The starting design was an antibody Fv directed at a KTSC domain-containing protein from a marine sediment metagenome.

Target sequence: MTIKEFEIQYALGSLSEYTKDQLAYDSDTSKGILIILSTDKNYSIRYRVAGNFNTPKEVLTKLSVDKDWYVKWRAIRHMSGDLNK

Starting design: VH: DVQLQESGPSLVKPSQTLSLTCSVTGDSIRFNFWSWIRKFPGNRLEYMGYVHHDDDIYYNPSLKSRISITRDTSKNQYYLDLNSVTTEDTATYYCANQSKEYWGQGTLVTVSA VL: DIVLTQSPATLSVTPGNSVSLSCRASQSVLNFLHWYQQKSHESPRLLIKAGSTRESGIPSRFSGSGSGTDFTLSINSVETEDFGMYFCQQVYYLPWTFGGGTKLEIK

Residues are numbered sequentially along each chain, not by an antibody convention. All structures and binding effects described here were computed, not measured.

The Fv sat across a largely helical surface. Heavy-chain CDR-H1 and CDR-H2 covered target Tyr18, Asp21, Tyr25 and Arg48, while CDR-H3 lay against target Tyr43 and Tyr70. Light-chain CDR-L1 and CDR-L3 gathered around target Trp69, Trp73, Ile76 and Arg77.

## Trial 1: heavy-chain 33

The first edit put aspartate in place of heavy-chain Phe33, a CDR-H1 residue resting against target Trp69 and Tyr70. For predicted binding to the target, the edit was beneficial, and the variant became the current lead. Asp33 formed a salt bridge with target Arg48 and a hydrogen bond with target Tyr70, and heavy-chain His52 gained a hydrogen bond to the same arginine. A small carboxylate probably satisfied these polar groups as a phenyl ring could not.

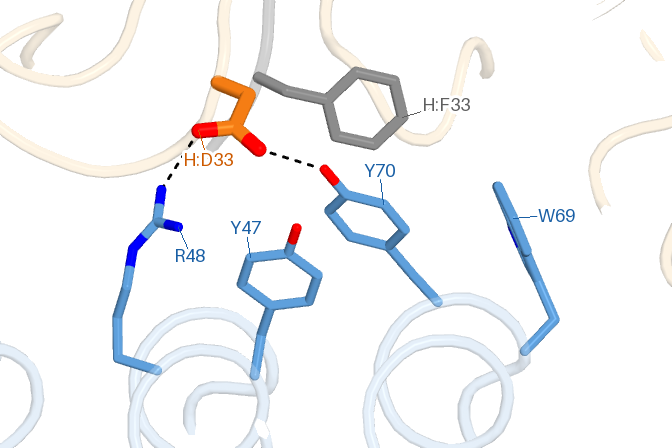
Aspartate in place of heavy-chain Phe33 near target Tyr47, Arg48, Trp69 and Tyr70, with the old side chain gray, the new one orange and target residues blue. Throughout, dashed lines are the polar contacts of just the one model drawn; the text goes by what most predictions agree on, which may be fewer bonds.

## Trial 2: light-chain 34

Asparagine was tried in place of light-chain His34, which lay against target Trp69 from CDR-L1. Applied to this binder, the edit was predicted to be highly detrimental and was dropped. The complex could not be modelled reliably, so new contacts were unknown. The histidine ring may have given the indole support that a smaller amide could not.

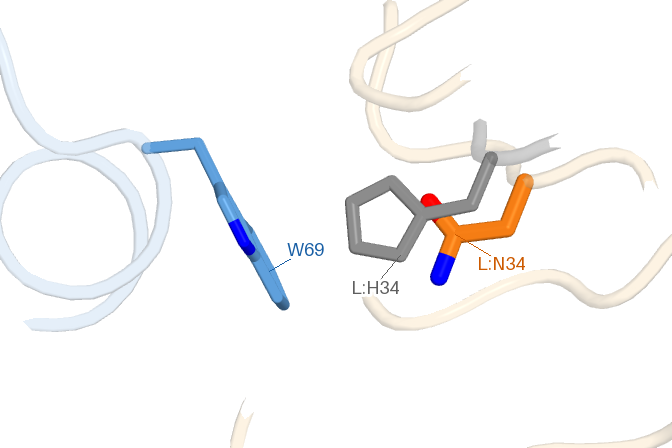
Asparagine in place of light-chain His34, with target Trp69.

## Trial 3: heavy-chain 98

This trial put valine in place of heavy-chain Gln98, a CDR-H3 residue touching target Tyr70. The swap was expected to leave the Fv about as good a binder, and the current lead stood. Valine touched the same tyrosine, suggesting that the glutamine amide was dispensable. The hydrogen bond to target Ser44 passed from heavy-chain Asn32 to the heavy-chain Phe31 backbone.

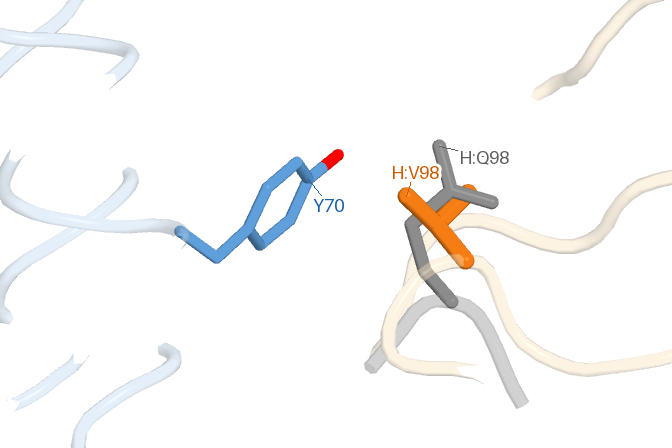
Valine in place of heavy-chain Gln98, with target Tyr70.

## Trial 4: heavy-chain 33, light-chain 49 and 91

Three edits came together: threonine in place of heavy-chain Asp33, arginine in place of light-chain framework Lys49, and threonine in place of light-chain Val91 in CDR-L3. Asp33 had bonded to target Arg48 and Tyr70. Both light-chain residues had touched target Trp69, and the Val91 backbone had hydrogen-bonded to target Trp73. All told, the variant was predicted to bind far more weakly and was discarded. No dependable pose emerged. Losing the salt bridge or disturbing the surroundings of target Trp69 could each have contributed, but the edits could not be separated.

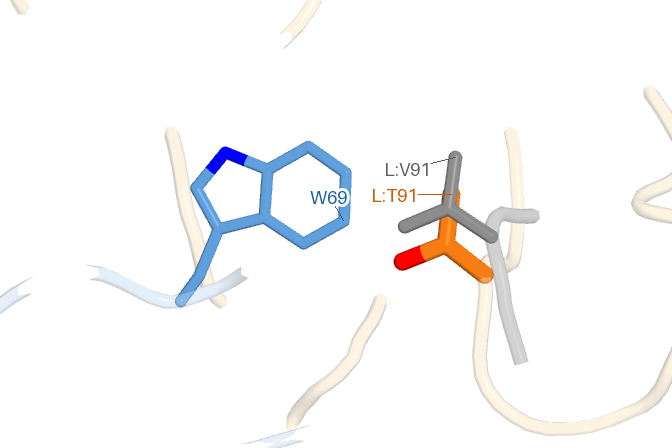
Threonine in place of light-chain Val91, with target Trp69.

## Trial 5: heavy-chain 33

Tryptophan was tried in place of heavy-chain Asp33, the partner of target Arg48 and Tyr70. In this variant, modelled binding was much weaker than in the current lead, which was kept. The binder's placement was too uncertain to assign contacts. Since phenylalanine had been accommodated here, the larger indole probably crowded the site as well as forfeiting the salt bridge.

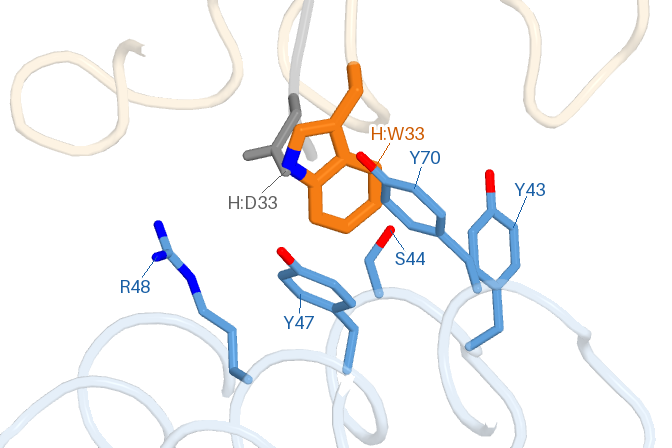
Tryptophan in place of heavy-chain Asp33, with target Tyr43, Ser44, Tyr47, Arg48 and Tyr70.

## Trial 6: heavy-chain 52

In CDR-H2, tyrosine went in place of heavy-chain His52, which had hydrogen-bonded to target Asp21 and Arg48 and leaned on the latter. The predicted consequence was strengthened binding, and the variant became the current lead. Tyr52 kept the bond to target Asp21 and, though no longer hydrogen-bonded to target Arg48, packed against both it and target Tyr25. Heavy-chain Asp33 gained a hydrogen bond to target Tyr47. The larger ring probably covered more surface while still offering a donor to the carboxylate.

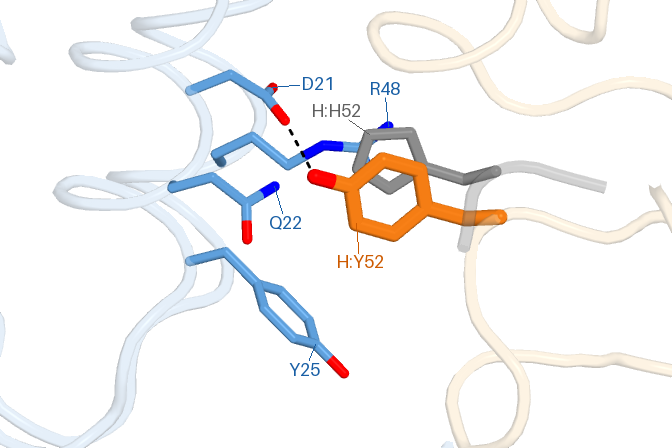
Tyrosine in place of heavy-chain His52, with target Asp21, Gln22, Tyr25 and Arg48.

## Trial 7: heavy-chain 53

Next came lysine in place of heavy-chain His53, which in the current lead rested on target Tyr25. For computed binding, this edit was beneficial, and it was carried forward. Lys53 stayed against the tyrosine and hydrogen-bonded to target Gln22, while the heavy-chain Phe31 backbone bonded to target Ser44. A long, flexible side chain may have been better able to lie along the ring while reaching a polar partner.

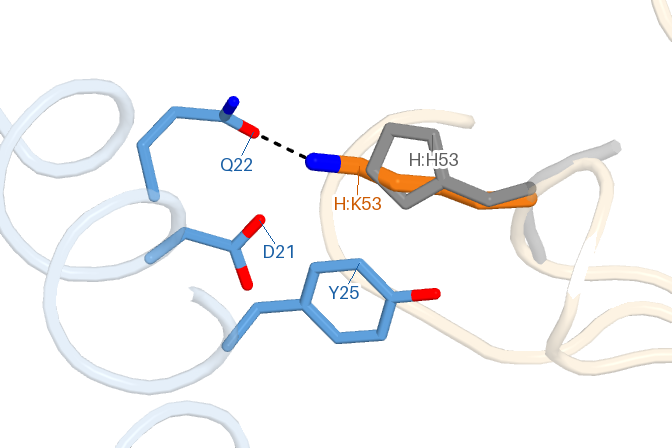
Lysine in place of heavy-chain His53, with target Asp21, Gln22 and Tyr25.

## Trial 8: light-chain 31

Aspartate was introduced in place of light-chain Asn31, a CDR-L1 residue that only grazed target Lys72. Applied to the current lead, the edit was predicted to be essentially neutral and was not retained. Asp31 formed a salt bridge with that lysine, while the bond from heavy-chain Phe31 to target Ser44 disappeared. An ion pair at the interface edge may barely have repaid the cost of displacing water.

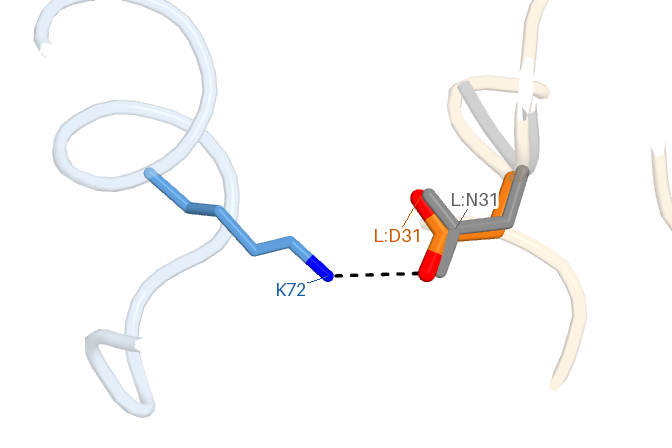
Aspartate in place of light-chain Asn31, with target Lys72.

## Trial 9: heavy-chain 32

This edit put lysine in place of heavy-chain Asn32, which hydrogen-bonded from CDR-H1 to target Tyr43 and Ser44. Swapping it in left an about equally good binder in the predictions, so the current lead remained. Lys32 lost both bonds but lay against target Tyr43, and heavy-chain Ser99 and light-chain Ala50 settled against target Trp69. The added packing may have offset the lost polar contacts.

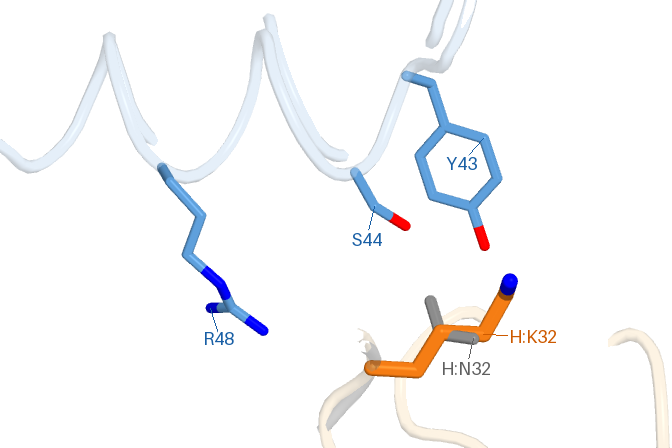
Lysine in place of heavy-chain Asn32, with target Tyr43, Ser44 and Arg48.

## Trial 10: heavy-chain 101

Arginine was tried in place of heavy-chain Glu101, a CDR-H3 residue without persistent target contacts. Overall, the variant was computed to bind far more weakly and was dropped. Arginine made no lasting contact either, although heavy-chain Phe31 lost its bond to target Ser44 and light-chain Trp96 left target Trp69. These shifts did not clearly explain the result, and the charge reversal may have acted indirectly through loop shape.

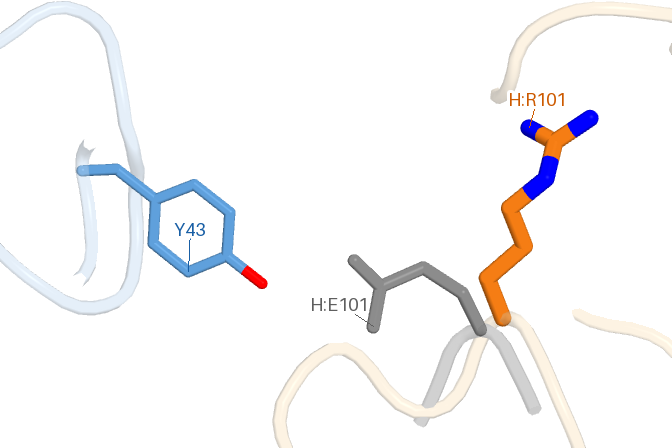
Arginine in place of heavy-chain Glu101, with target Tyr43.

## Trial 11: light-chain 91

Isoleucine went in place of light-chain Val91, which touched target Trp69 and bonded through its backbone to target Trp73. In this variant, the predicted association was much weaker than in the current lead, and valine stayed. Ile91 preserved both interactions, but the two contacts lost in trial 10 were lost again. The cause was unclear, though one extra carbon may have strained a closely fitted site.

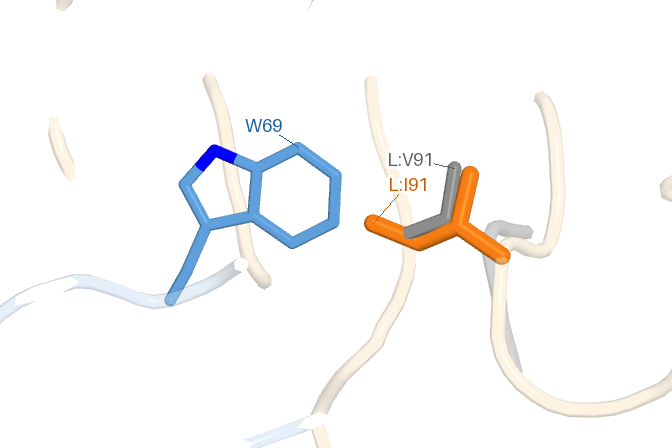
Isoleucine in place of light-chain Val91, with target Trp69.

## Trial 12: heavy-chain 55, 57 and 99

Three heavy-chain edits were combined: threonine in place of Asp55 and phenylalanine in place of Ile57 in CDR-H2, and lysine in place of Ser99 in CDR-H3. Asp55 had hydrogen-bonded to target Tyr25, Ile57 had brushed target Lys85, and Ser99 had lightly touched target Tyr43, Trp69 and Tyr70. The modelled consequence was strengthened binding, and all three entered the current lead. Lys99 packed against those three aromatics and formed a salt bridge with target Asp68. Thr55 only skimmed target Tyr25, and Phe57 made no sustained contact. Lysine's aliphatic stem and charged tip plausibly suited this patch, but no variant isolated its contribution.

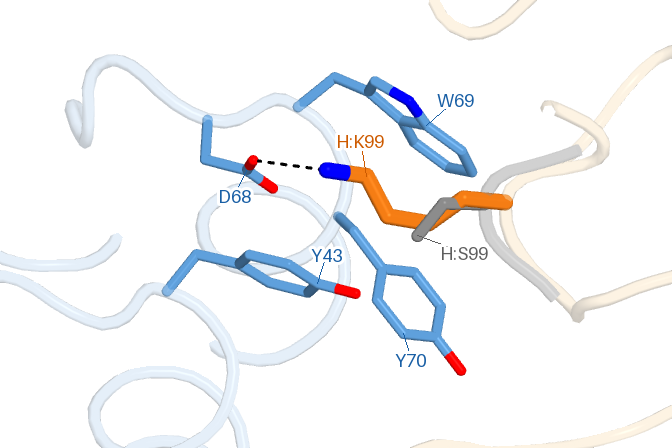
Lysine in place of heavy-chain Ser99, with target Tyr43, Asp68, Trp69 and Tyr70.

## Trial 13: light-chain 31

Aspartate in place of light-chain Asn31, still only marginally touching target Lys72, was retried on the updated lead. For predicted binding, it was inconsequential and was left out. The salt bridge formed again, this time with no loss elsewhere, reinforcing the inference that this ion pair added little.

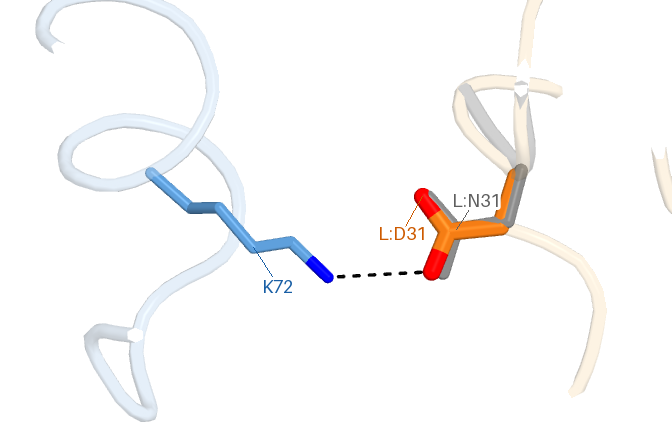
Aspartate in place of light-chain Asn31, with target Lys72.

## Trial 14: light-chain 92

In CDR-L3, phenylalanine was put in place of light-chain Tyr92, which lay against target Ile76 and Arg77 and made a backbone hydrogen bond to target Trp73. Applied to this binder, the edit was predicted to be roughly neutral, and tyrosine was retained. Phe92 reproduced all these contacts, suggesting that the hydroxyl mattered little.

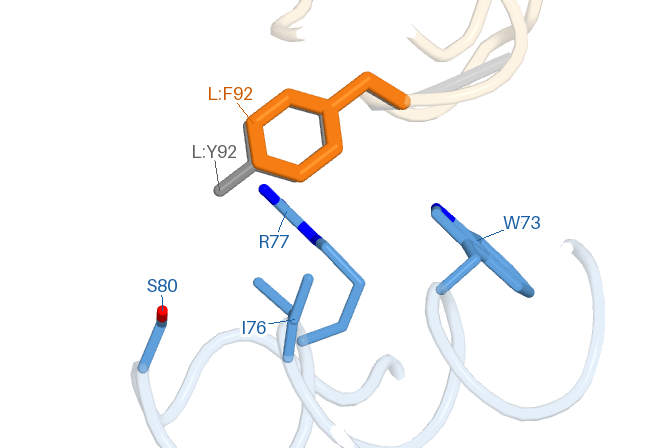
Phenylalanine in place of light-chain Tyr92, with target Trp73, Ile76, Arg77 and Ser80.

## Trial 15: heavy-chain 56, light-chain 92 and 94

This trial combined glycine in place of heavy-chain Asp56, valine in place of light-chain Tyr92, and methionine in place of light-chain Leu94. From CDR-H2, Asp56 had touched target Tyr25 and formed salt bridges with target Arg48 and Arg74. In CDR-L3, Tyr92 had engaged target Trp73, Ile76 and Arg77, and Leu94 had touched target Trp73. Swapping in all three was expected to leave a far weaker binder, and none was kept. Gly56 had no stable contacts, Val92 merely brushed target Trp73, and Met94 still rested on it. Several heavy-chain hydrogen bonds also rearranged. The lost salt bridges and aromatic packing were both plausible causes and could not be distinguished.

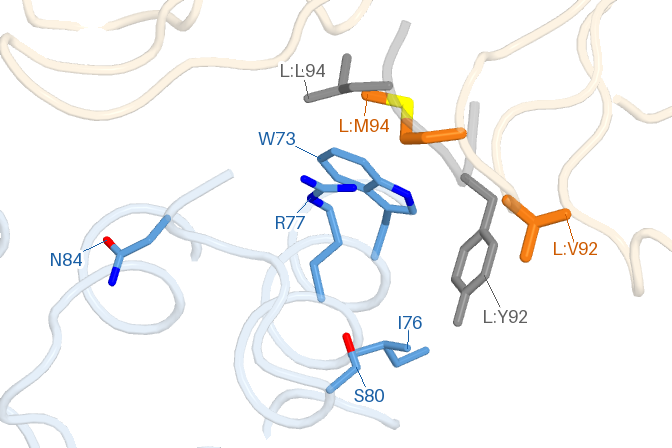
Valine in place of light-chain Tyr92 and methionine in place of light-chain Leu94, with target Trp73, Ile76, Arg77, Ser80 and Asn84.

## Final design and target preferences

The best design came from trial 12 and carried heavy-chain Asp33, Tyr52, Lys53, Thr55, Phe57 and Lys99, with the light chain unchanged. It was predicted to bind far more strongly than the starting design, through a confidently modelled interface.

Final design: VH: DVQLQESGPSLVKPSQTLSLTCSVTGDSIRFNDWSWIRKFPGNRLEYMGYVYKDTDFYYNPSLKSRISITRDTSKNQYYLDLNSVTTEDTATYYCANQKKEYWGQGTLVTVSA VL: DIVLTQSPATLSVTPGNSVSLSCRASQSVLNFLHWYQQKSHESPRLLIKAGSTRESGIPSRFSGSGSGTDFTLSINSVETEDFGMYFCQQVYYLPWTFGGGTKLEIK

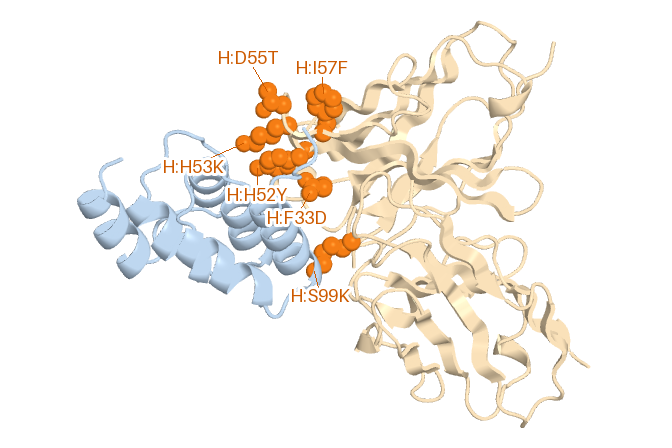
The whole final complex, with the target pale blue, the binder pale orange and side chains differing from the start as orange spheres.

The predictions favored carboxylates at heavy-chain 33 and 56, facing target Arg48, although position 56 was altered only in combination. Beside target Tyr25 they favored tyrosine at heavy-chain 52, which also bonded to target Asp21, and lysine at heavy-chain 53, whose bond to target Gln22 did not persist in the final model. Lysine at heavy-chain 99 appeared to suit target Asp68 and its aromatic neighbors, though it too was never tested alone.

Around target Trp69 and Trp73, the predictions favored keeping light-chain His34 and Val91, with either tyrosine or phenylalanine at light-chain 92. A salt bridge to target Lys72 brought no predicted gain. They argued against tryptophan at heavy-chain 33, arginine at heavy-chain 101, and even modest resizing of light-chain 34 or 91 beside target Trp69.